Design review of an antibody Fv against the RGS domain of human sorting nexin-14

Target, the sorting nexin-14 RGS domain: ELKQIREQQDLLFRFMNFLKQEGAVHVLQFCLTVEEFNDRILRPELSNDEMLSLHEELQKIYKTYCLDESIDKIRFDPFIVEEIQRIAEGPYIDVVKLQTMRCLFEAYEHVLSLLENVFTPMFCHSDEYFRQL

Starting design, with heavy and light chains each numbered sequentially: VH: QVQLVQSGAEVKKPGASVKVSCKASGYTFTDYYIHWVRQAPGQGLEWVGWIDPESGETFYAQKFRGRVTMTRDTSISTAYMELSRLRSDDTAVYYCARSNYPNFGPYFDYWGRGTLVTVSS VL: QAVLTQPPSVSGAPGQRVTISCTGSSSNVGFVNYVHWYQQLPGTAPKLLIYGNNKRPSGVPDRFSGSKSGTSASLAITGLQAEDEADYYCQSGDYRSEPAVFGGGTQLTVL

Backbone model:
Amino acid sequence: ELKQIREQQDLLFRFMNFLKQEGAVHVLQFCLTVEEFNDRILRPELSNDEMLSLHEELQKIYKTYCLDESIDKIRFDPFIVEEIQRIAEGPYIDVVKLQTMRCLFEAYEHVLSLLENVFTPMFCHSDEYFRQL
Amino acid sequence: QVQLVQSGAEVKKPGASVKVSCKASGYTFTDYYIHWVRQAPGQGLEWVGWIDPESGETFYAQKFRGRVTMTRDTSISTAYMELSRLRSDDTAVYYCARSNYPNFGPYFDYWGRGTLVTVSS
Amino acid sequence: QAVLTQPPSVSGAPGQRVTISCTGSSSNVGFVNYVHWYQQLPGTAPKLLIYGNNKRPSGVPDRFSGSKSGTSASLAITGLQAEDEADYYCQSGDYRSEPAVFGGGTQLTVL
Repeated sequence: ELKQIREQQDLLFRFMNFLKQEGAVHVLQFCLTVEEFNDRILRPELSNDEMLSLHEELQKIYKTYCLDESIDKIRFDPFIVEEIQRIAEGPYIDVVKLQTMRCLFEAYEHVLSLLENVFTPMFCHSDEYFRQL
Repeated sequence: QVQLVQSGAEVKKPGASVKVSCKASGYTFTDYYIHWVRQAPGQGLEWVGWIDPESGETFYAQKFRGRVTMTRDTSISTAYMELSRLRSDDTAVYYCARSNYPNFGPYFDYWGRGTLVTVSS
Repeated sequence: QAVLTQPPSVSGAPGQRVTISCTGSSSNVGFVNYVHWYQQLPGTAPKLLIYGNNKRPSGVPDRFSGSKSGTSASLAITGLQAEDEADYYCQSGDYRSEPAVFGGGTQLTVL
């Protein structure tokens, strides 16, 4: 179901509009951001420029989704936030450790579960979905 | 330079056990997962399982549960795979390979040369 | 269990383009599940050729490329050379089942 939404650009735009109406578009944005981050960090060897860039991106992720003052905060397990914080606030060269750490996967799975089990069913019963059809 | 050096070939009888070793060098052993993959003569690749060298946590393919045990010794950067109650169809080359986090798209960037295990009566 | 289906063999002449398909069940080639490719020369261990659907590690020529669409993935080899004669495996997995599953392998013959 969520796979079908993500594979069709028009349907994905409607899902994003639905999430905006529900005040939850940041949930999908986090999911897509982490997928893109993971694509970049998968590289077996990272250059120094890549490590700097990925560290800056991780800092943005931490600020946007983990900090209490952010309007887009997602309530992750504190252990996950602590692990992300440790890398984001540490030296940029430590970003490579994320290749083998659980924290981003567990944050991603949390968000993916929300999208699959909460928001996708709501969307499929919404006016936004049926307007498409 | 990342290397995975495996123990030498083994010949075993049915019902015996074999323990294959995989010594890592050129990287921090506890930072990467170790997987075991086997290949019977003339056949394709078959995944056996993984171990996290840091915690010792393991995960085995369903086919091997109950017969395989994966361990490691972090003091010598070495992973082990033990397969018990050997059968003739366990004859294969057994590879170790390292990976990123196994639940988020694992791939195997470095492989050992393999250890031939022959099970014959 | 998850199954990745590859043709048993493909062939091509030097200089030509060949493709190798990898078709998964609904659970192991799709959303968030990456497909990786390995080359195995005769008598050697597999070597990582493509990771994350379409990325090349250092040292792999750009005539090797990967792609994924839906539940199908493809490895393309252009400018085929005699040294490309090998077995090729796709590999994927699903964290909700088995994290690593290999296709049956494809034997590439250079004519």

All structures and binding outcomes here were computed, not measured.

Round 1. The edits were light F31W/V32M/Y95N. Light F31 had rested against target K3, R6, E35 and L112, and light V32 against target Y108, while light Y95 touched target F105 and hydrogen-bonded to E109. With these edits present, the binder's hold was predicted to loosen, so the start remained the working design. No reliable pose emerged. Losing the tyrosine's ring and reach may have hurt, but the edits were not separated.

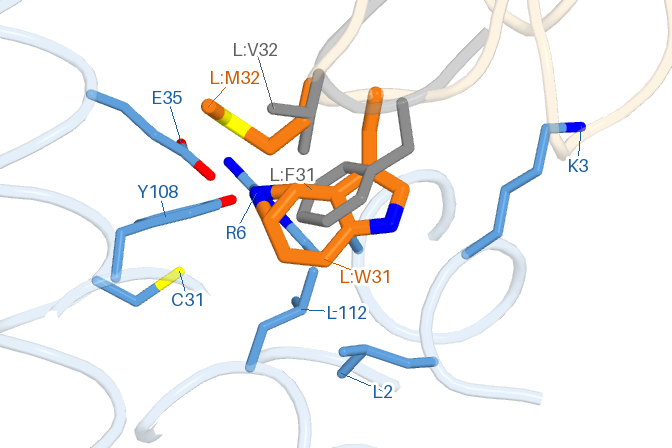
Light F31W/V32M near target K3, R6, E35, Y108 and L112, with old side chains gray, new ones orange and target residues blue. Each close-up shows one of several predicted models, with close polar atoms joined by dashes; the description keeps to bonds found in a majority of the models.

Round 2. Heavy N100R replaced a CDR-H3 asparagine that only grazed target L42, Q99 and T100. Predicted binding showed a loss relative to the working design. The complex was too uncertain to read, though the long arginine may have been hard to accommodate in the loop as it then stood.

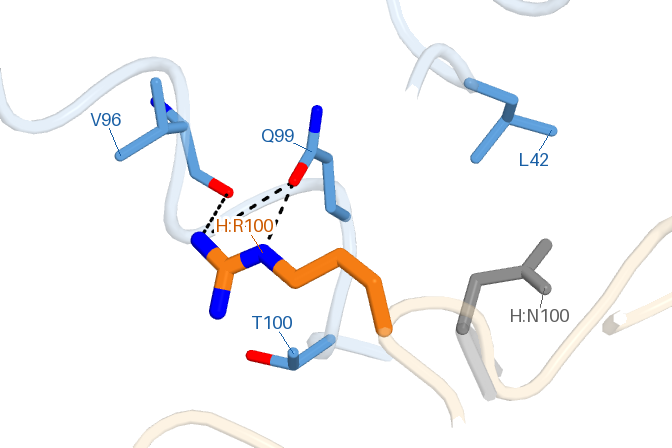
Heavy N100R beside target L42, V96, Q99 and T100.

Round 3. Heavy N100K/N103I came with light R96S. Heavy N100 had made little contact, heavy N103 lay against target F105, and light R96 formed salt bridges with target E109 and E116. In simulations, this variant was predicted to bind less favorably than the working design. Its placement was unresolved, leaving the removal of those charge pairs as just one possible cause.

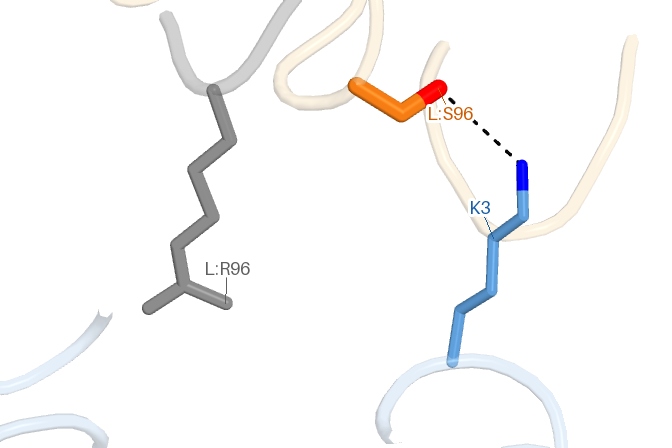
Light R96S and target K3, with the old binder overlaid on the new pose.

Round 4. Heavy N100R/P102I came with light V32L. Heavy N100 had skimmed the surface, heavy P102 had no lasting contact, and light V32 touched target Y108. With these edits, the predicted hold tightened, and this became the working design. In a shifted pose, heavy R100 hydrogen-bonded to target Q99 and the V96 backbone. Heavy I102 touched target T100 and took over heavy Y101's backbone bond to target Q99. Light L32 reached target E35 as well as Y108. Heavy N103 gained a bond to the target M101 backbone, while heavy D31 lost its bond to target T100. Unlike proline, isoleucine has a backbone NH to donate, which may have helped seat an arginine that had fared poorly alone.

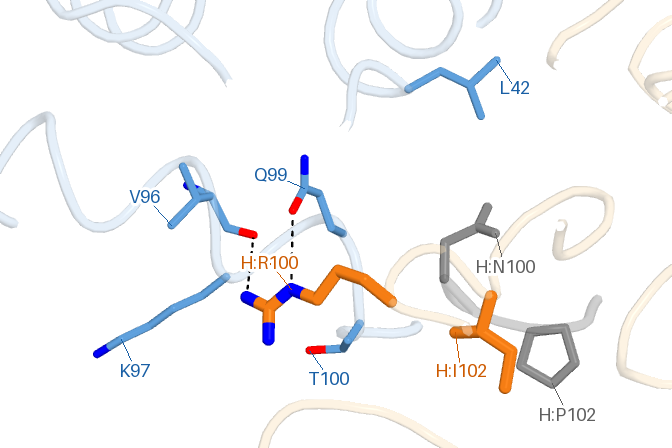
Heavy N100R/P102I among target V96, K97, Q99 and T100.

Round 5. Heavy R100L came with light F31D/Y51D. Heavy R100 had bonded to target V96 and Q99, light F31 touched target K3 and R6, and light Y51 covered target L42, R43 and P44. The computed result was a large loss against the working design, with no dependable pose. Leucine cannot make arginine's side-chain hydrogen bonds, and aspartate offers little packing surface, so any of the edits could have contributed.

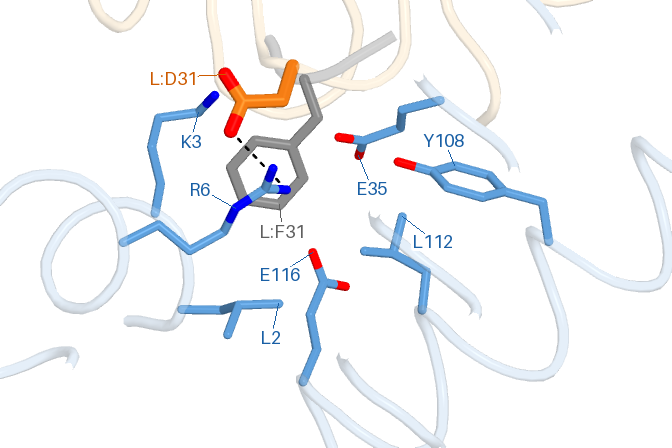
Light F31D near target K3, R6, E35 and L112.

Round 6. Heavy N103I/Y107E came with light F31A. Heavy N103 had bonded to the target backbone at L98 and M101, heavy Y107 to that at L42, and light F31 leaned on target K3 and R6. The variant's modelled binding was probably less favorable than the working design's, and the edits were set aside. The binder docked differently, with heavy I103 on target Q9 and F13, heavy E107 lacking a steady partner, and light A31 brushing target Q29. Removing side chains that gripped the target backbone may have released the earlier pose.

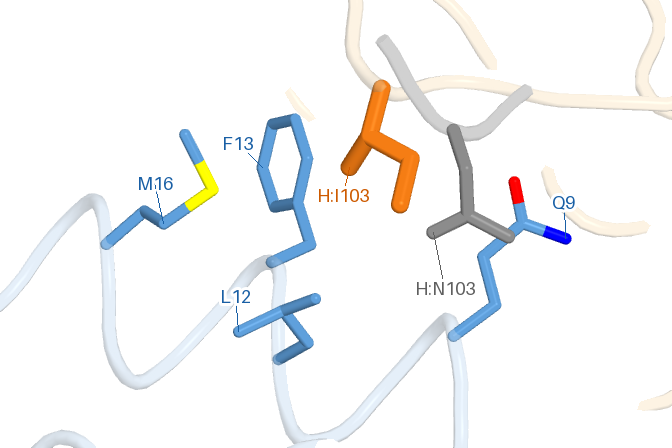
Heavy N103I near target Q9, L12, F13 and M16, with the old binder overlaid on the new pose.

Round 7. Light F31R replaced the ring lying against target K3 and R6. With arginine there, the hold was predicted to tighten, and the edit joined the working design. Light R31 formed salt bridges with target E109 and E116, while light R96 gave up its bridge to target E109. A long, positive side chain apparently suited this acidic helix face.

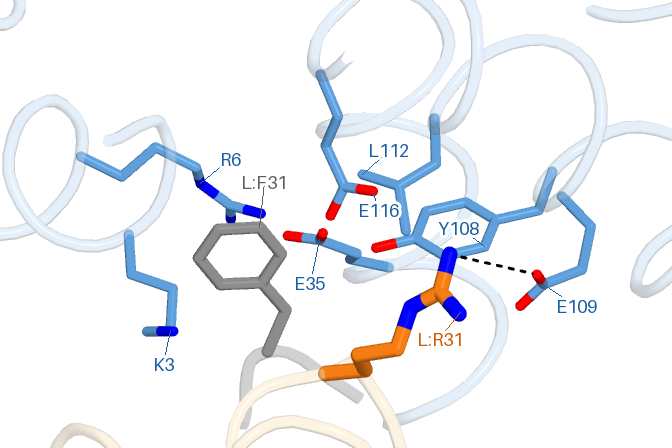
Light F31R with target K3, R6, E109 and E116.

Round 8. The edits were light V29I/R31F/P99R. Of the old residues, only light R31 had steady partners, target E109 and E116. Predicted binding came out as a loss relative to the working design. Light F31 met target L2, K3 and R6, the light I29 backbone bonded to target K3, and light R99 found no lasting contact. Heavy R100 lost its bond to target V96, and heavy Y101 traded its bond to target N38 for the L42 and R43 backbones. That rearrangement or the missing salt bridges might account for the loss.

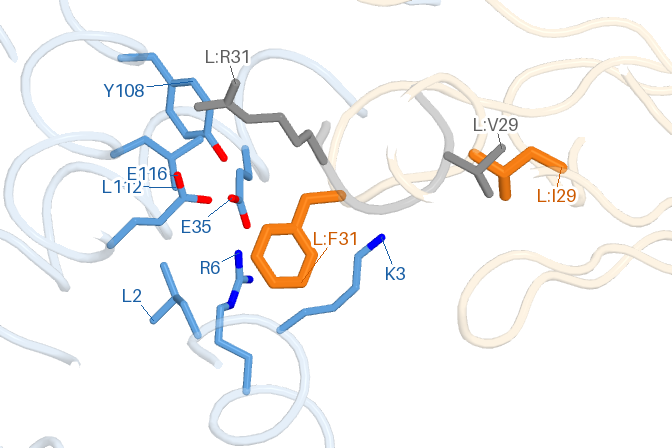
Light V29I/R31F near target L2, K3, R6 and E116.

Round 9. Heavy Y101S/Y107F came with light Y34S. These tyrosines had all touched target L42 and hydrogen-bonded, respectively, to target N38, the L42 backbone and D39. In simulations, the variant was predicted to bind far less favorably than the working design. No trustworthy pose was found, plausibly because both ring packing and hydroxyl bonds had been stripped from one patch.

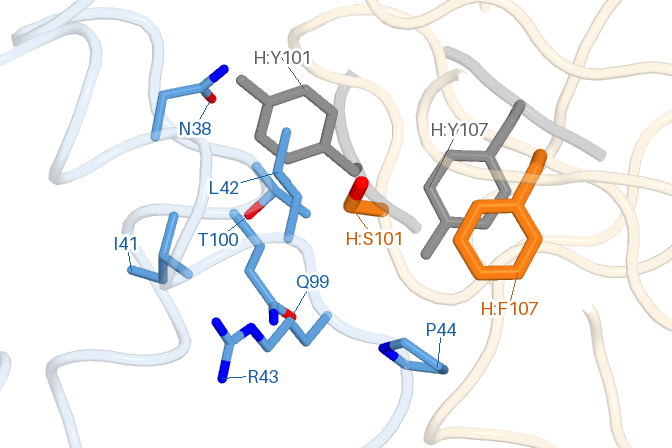
Heavy Y101S/Y107F around target N38, L42, P44 and Q99.

Round 10. Heavy N103V/Y107M came with light R96E. The heavy residues had bonded to the target backbone at L98, M101 and L42, while light R96 paired with target E106 and sat near the like-charged target R102. With these edits, the predicted hold loosened greatly, and the working design stayed. The pose was uncertain. Neither valine nor methionine can donate the side-chain bonds removed, and the new glutamate may have been repelled by target E106.

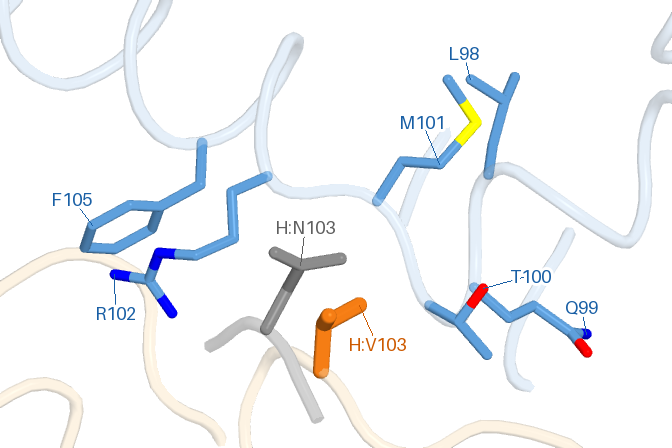
Heavy N103V beside target L98, M101, R102 and F105.

Round 11. The edits were light V29I/R31F/S97T. Light R31 had bridged to target E109 and E116, whereas light V29 and S97 had no stable contacts. The computed result was a gain, making this the working design. Light F31 nestled among target L2, K3, R6, Y108 and L112, and light L32 left target E35 and gained F105 and L112. Light I29 and T97 made no steady contact, so any benefit from them was presumably indirect. The variant differed from that of round 8 only at light 97 and 99, suggesting that T97 helped, R99 hurt, or both.

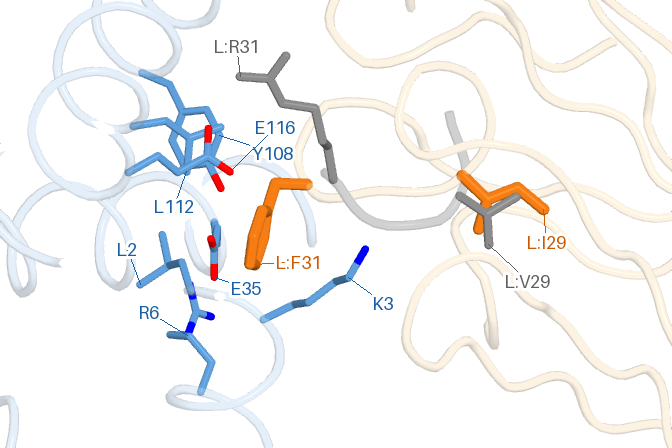
Light V29I/R31F with target L2, K3, R6, Y108 and L112.

Round 12. Heavy I102H changed a residue that lay on target T100 and bonded backbone to backbone with target Q99. The modelled variant bound far less favorably than the working design. It could not be placed reliably. Histidine retains a backbone NH, so side-chain shape or hydrophobicity probably mattered too.

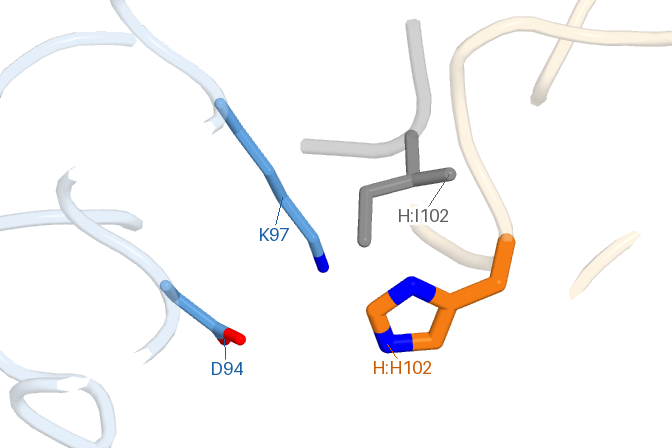
Heavy I102H near target D94 and K97, with the old binder overlaid on the new pose.

Round 13. Light L32V restored the starting residue where leucine touched target F105, Y108, E109 and L112. With valine present, the hold was predicted to loosen sharply, so leucine stayed. Valine reached only target Y108, and light F31 lost target L2 and Y108, although the heavy chain picked up some contacts. Leucine's extra length seemed both to fill this surface and to support its neighbor.

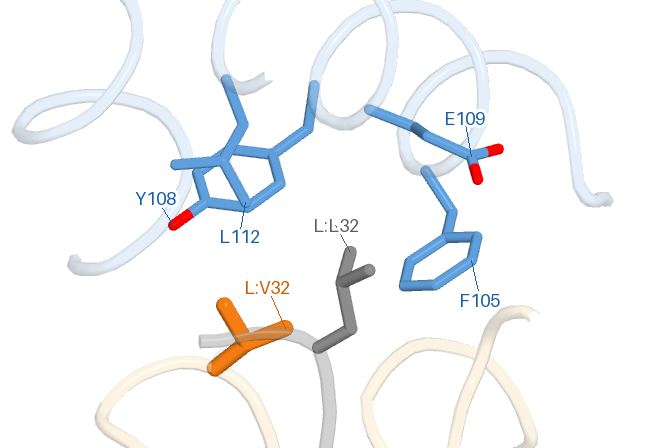
Light L32V facing target F105, Y108, E109 and L112.

Round 14. Heavy N103W replaced the asparagine that touched target F105 and bonded to the target L98 and M101 backbones. Predicted binding showed a large loss relative to the working design. Tryptophan lay against target R102 and F105 and bonded to the T100 backbone, and heavy E57 gained a salt bridge to target R102. However, heavy I102 lost its bond to target Q99, and light F31 lost some packing. The bulky ring likely disturbed a close backbone fit that was worth more than the added contacts.

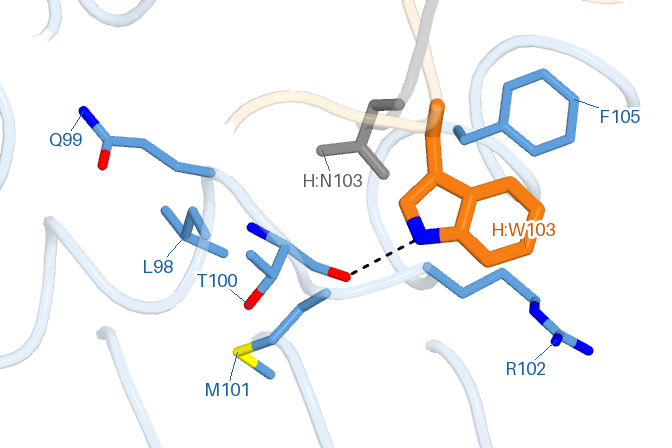
Heavy N103W among target L98, T100, M101, R102 and F105.

Round 15. Heavy Y107M came with light Y51E/K55G. All the old residues had touched target L42. Heavy Y107 also bonded to its backbone, light Y51 touched target R43, and light K55 formed a salt bridge with target D39. In simulations, this variant was predicted to bind far less favorably than the working design. No convincing pose emerged, perhaps because the edits uncovered target L42 and made the binder more negative near target D39.

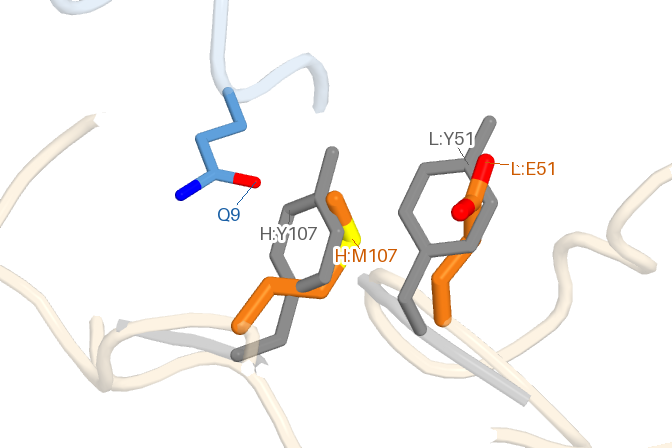
Heavy Y107M and light Y51E with target Q9, the old binder overlaid on the new pose.

The best design came from round 11 and was predicted to bind far better than the start. It carried heavy N100R/P102I and light V29I/V32L/S97T.

Final design: VH: QVQLVQSGAEVKKPGASVKVSCKASGYTFTDYYIHWVRQAPGQGLEWVGWIDPESGETFYAQKFRGRVTMTRDTSISTAYMELSRLRSDDTAVYYCARSRYINFGPYFDYWGRGTLVTVSS VL: QAVLTQPPSVSGAPGQRVTISCTGSSSNIGFLNYVHWYQQLPGTAPKLLIYGNNKRPSGVPDRFSGSKSGTSASLAITGLQAEDEADYYCQSGDYRTEPAVFGGGTQLTVL

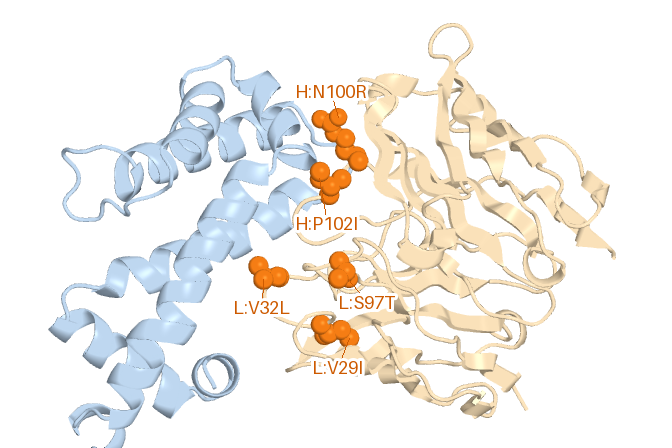
The final complex, with the target pale blue, the binder pale orange and side chains that differ from the start as orange spheres.

The predictions favored a CDR-H3 that hydrogen-bonded along the target backbone from V96 to M101. That meant isoleucine at heavy 102, a small polar asparagine at heavy 103, and arginine at heavy 100, which was favored only alongside its round 4 partners. Around target F105, Y108 and L112, they favored hydrophobic side chains with enough reach: heavy F104, light L32 and light F31. Arginine was an alternative at light 31, pairing with target E109 and E116. Around target N38, D39 and L42, they favored keeping heavy Y101 and Y107 and light Y34, Y51 and K55, though these were only changed in combinations. The clearest things to avoid were histidine at heavy 102, tryptophan at heavy 103, shortening light 32 to valine, and grouped edits that removed the tyrosines surrounding target L42.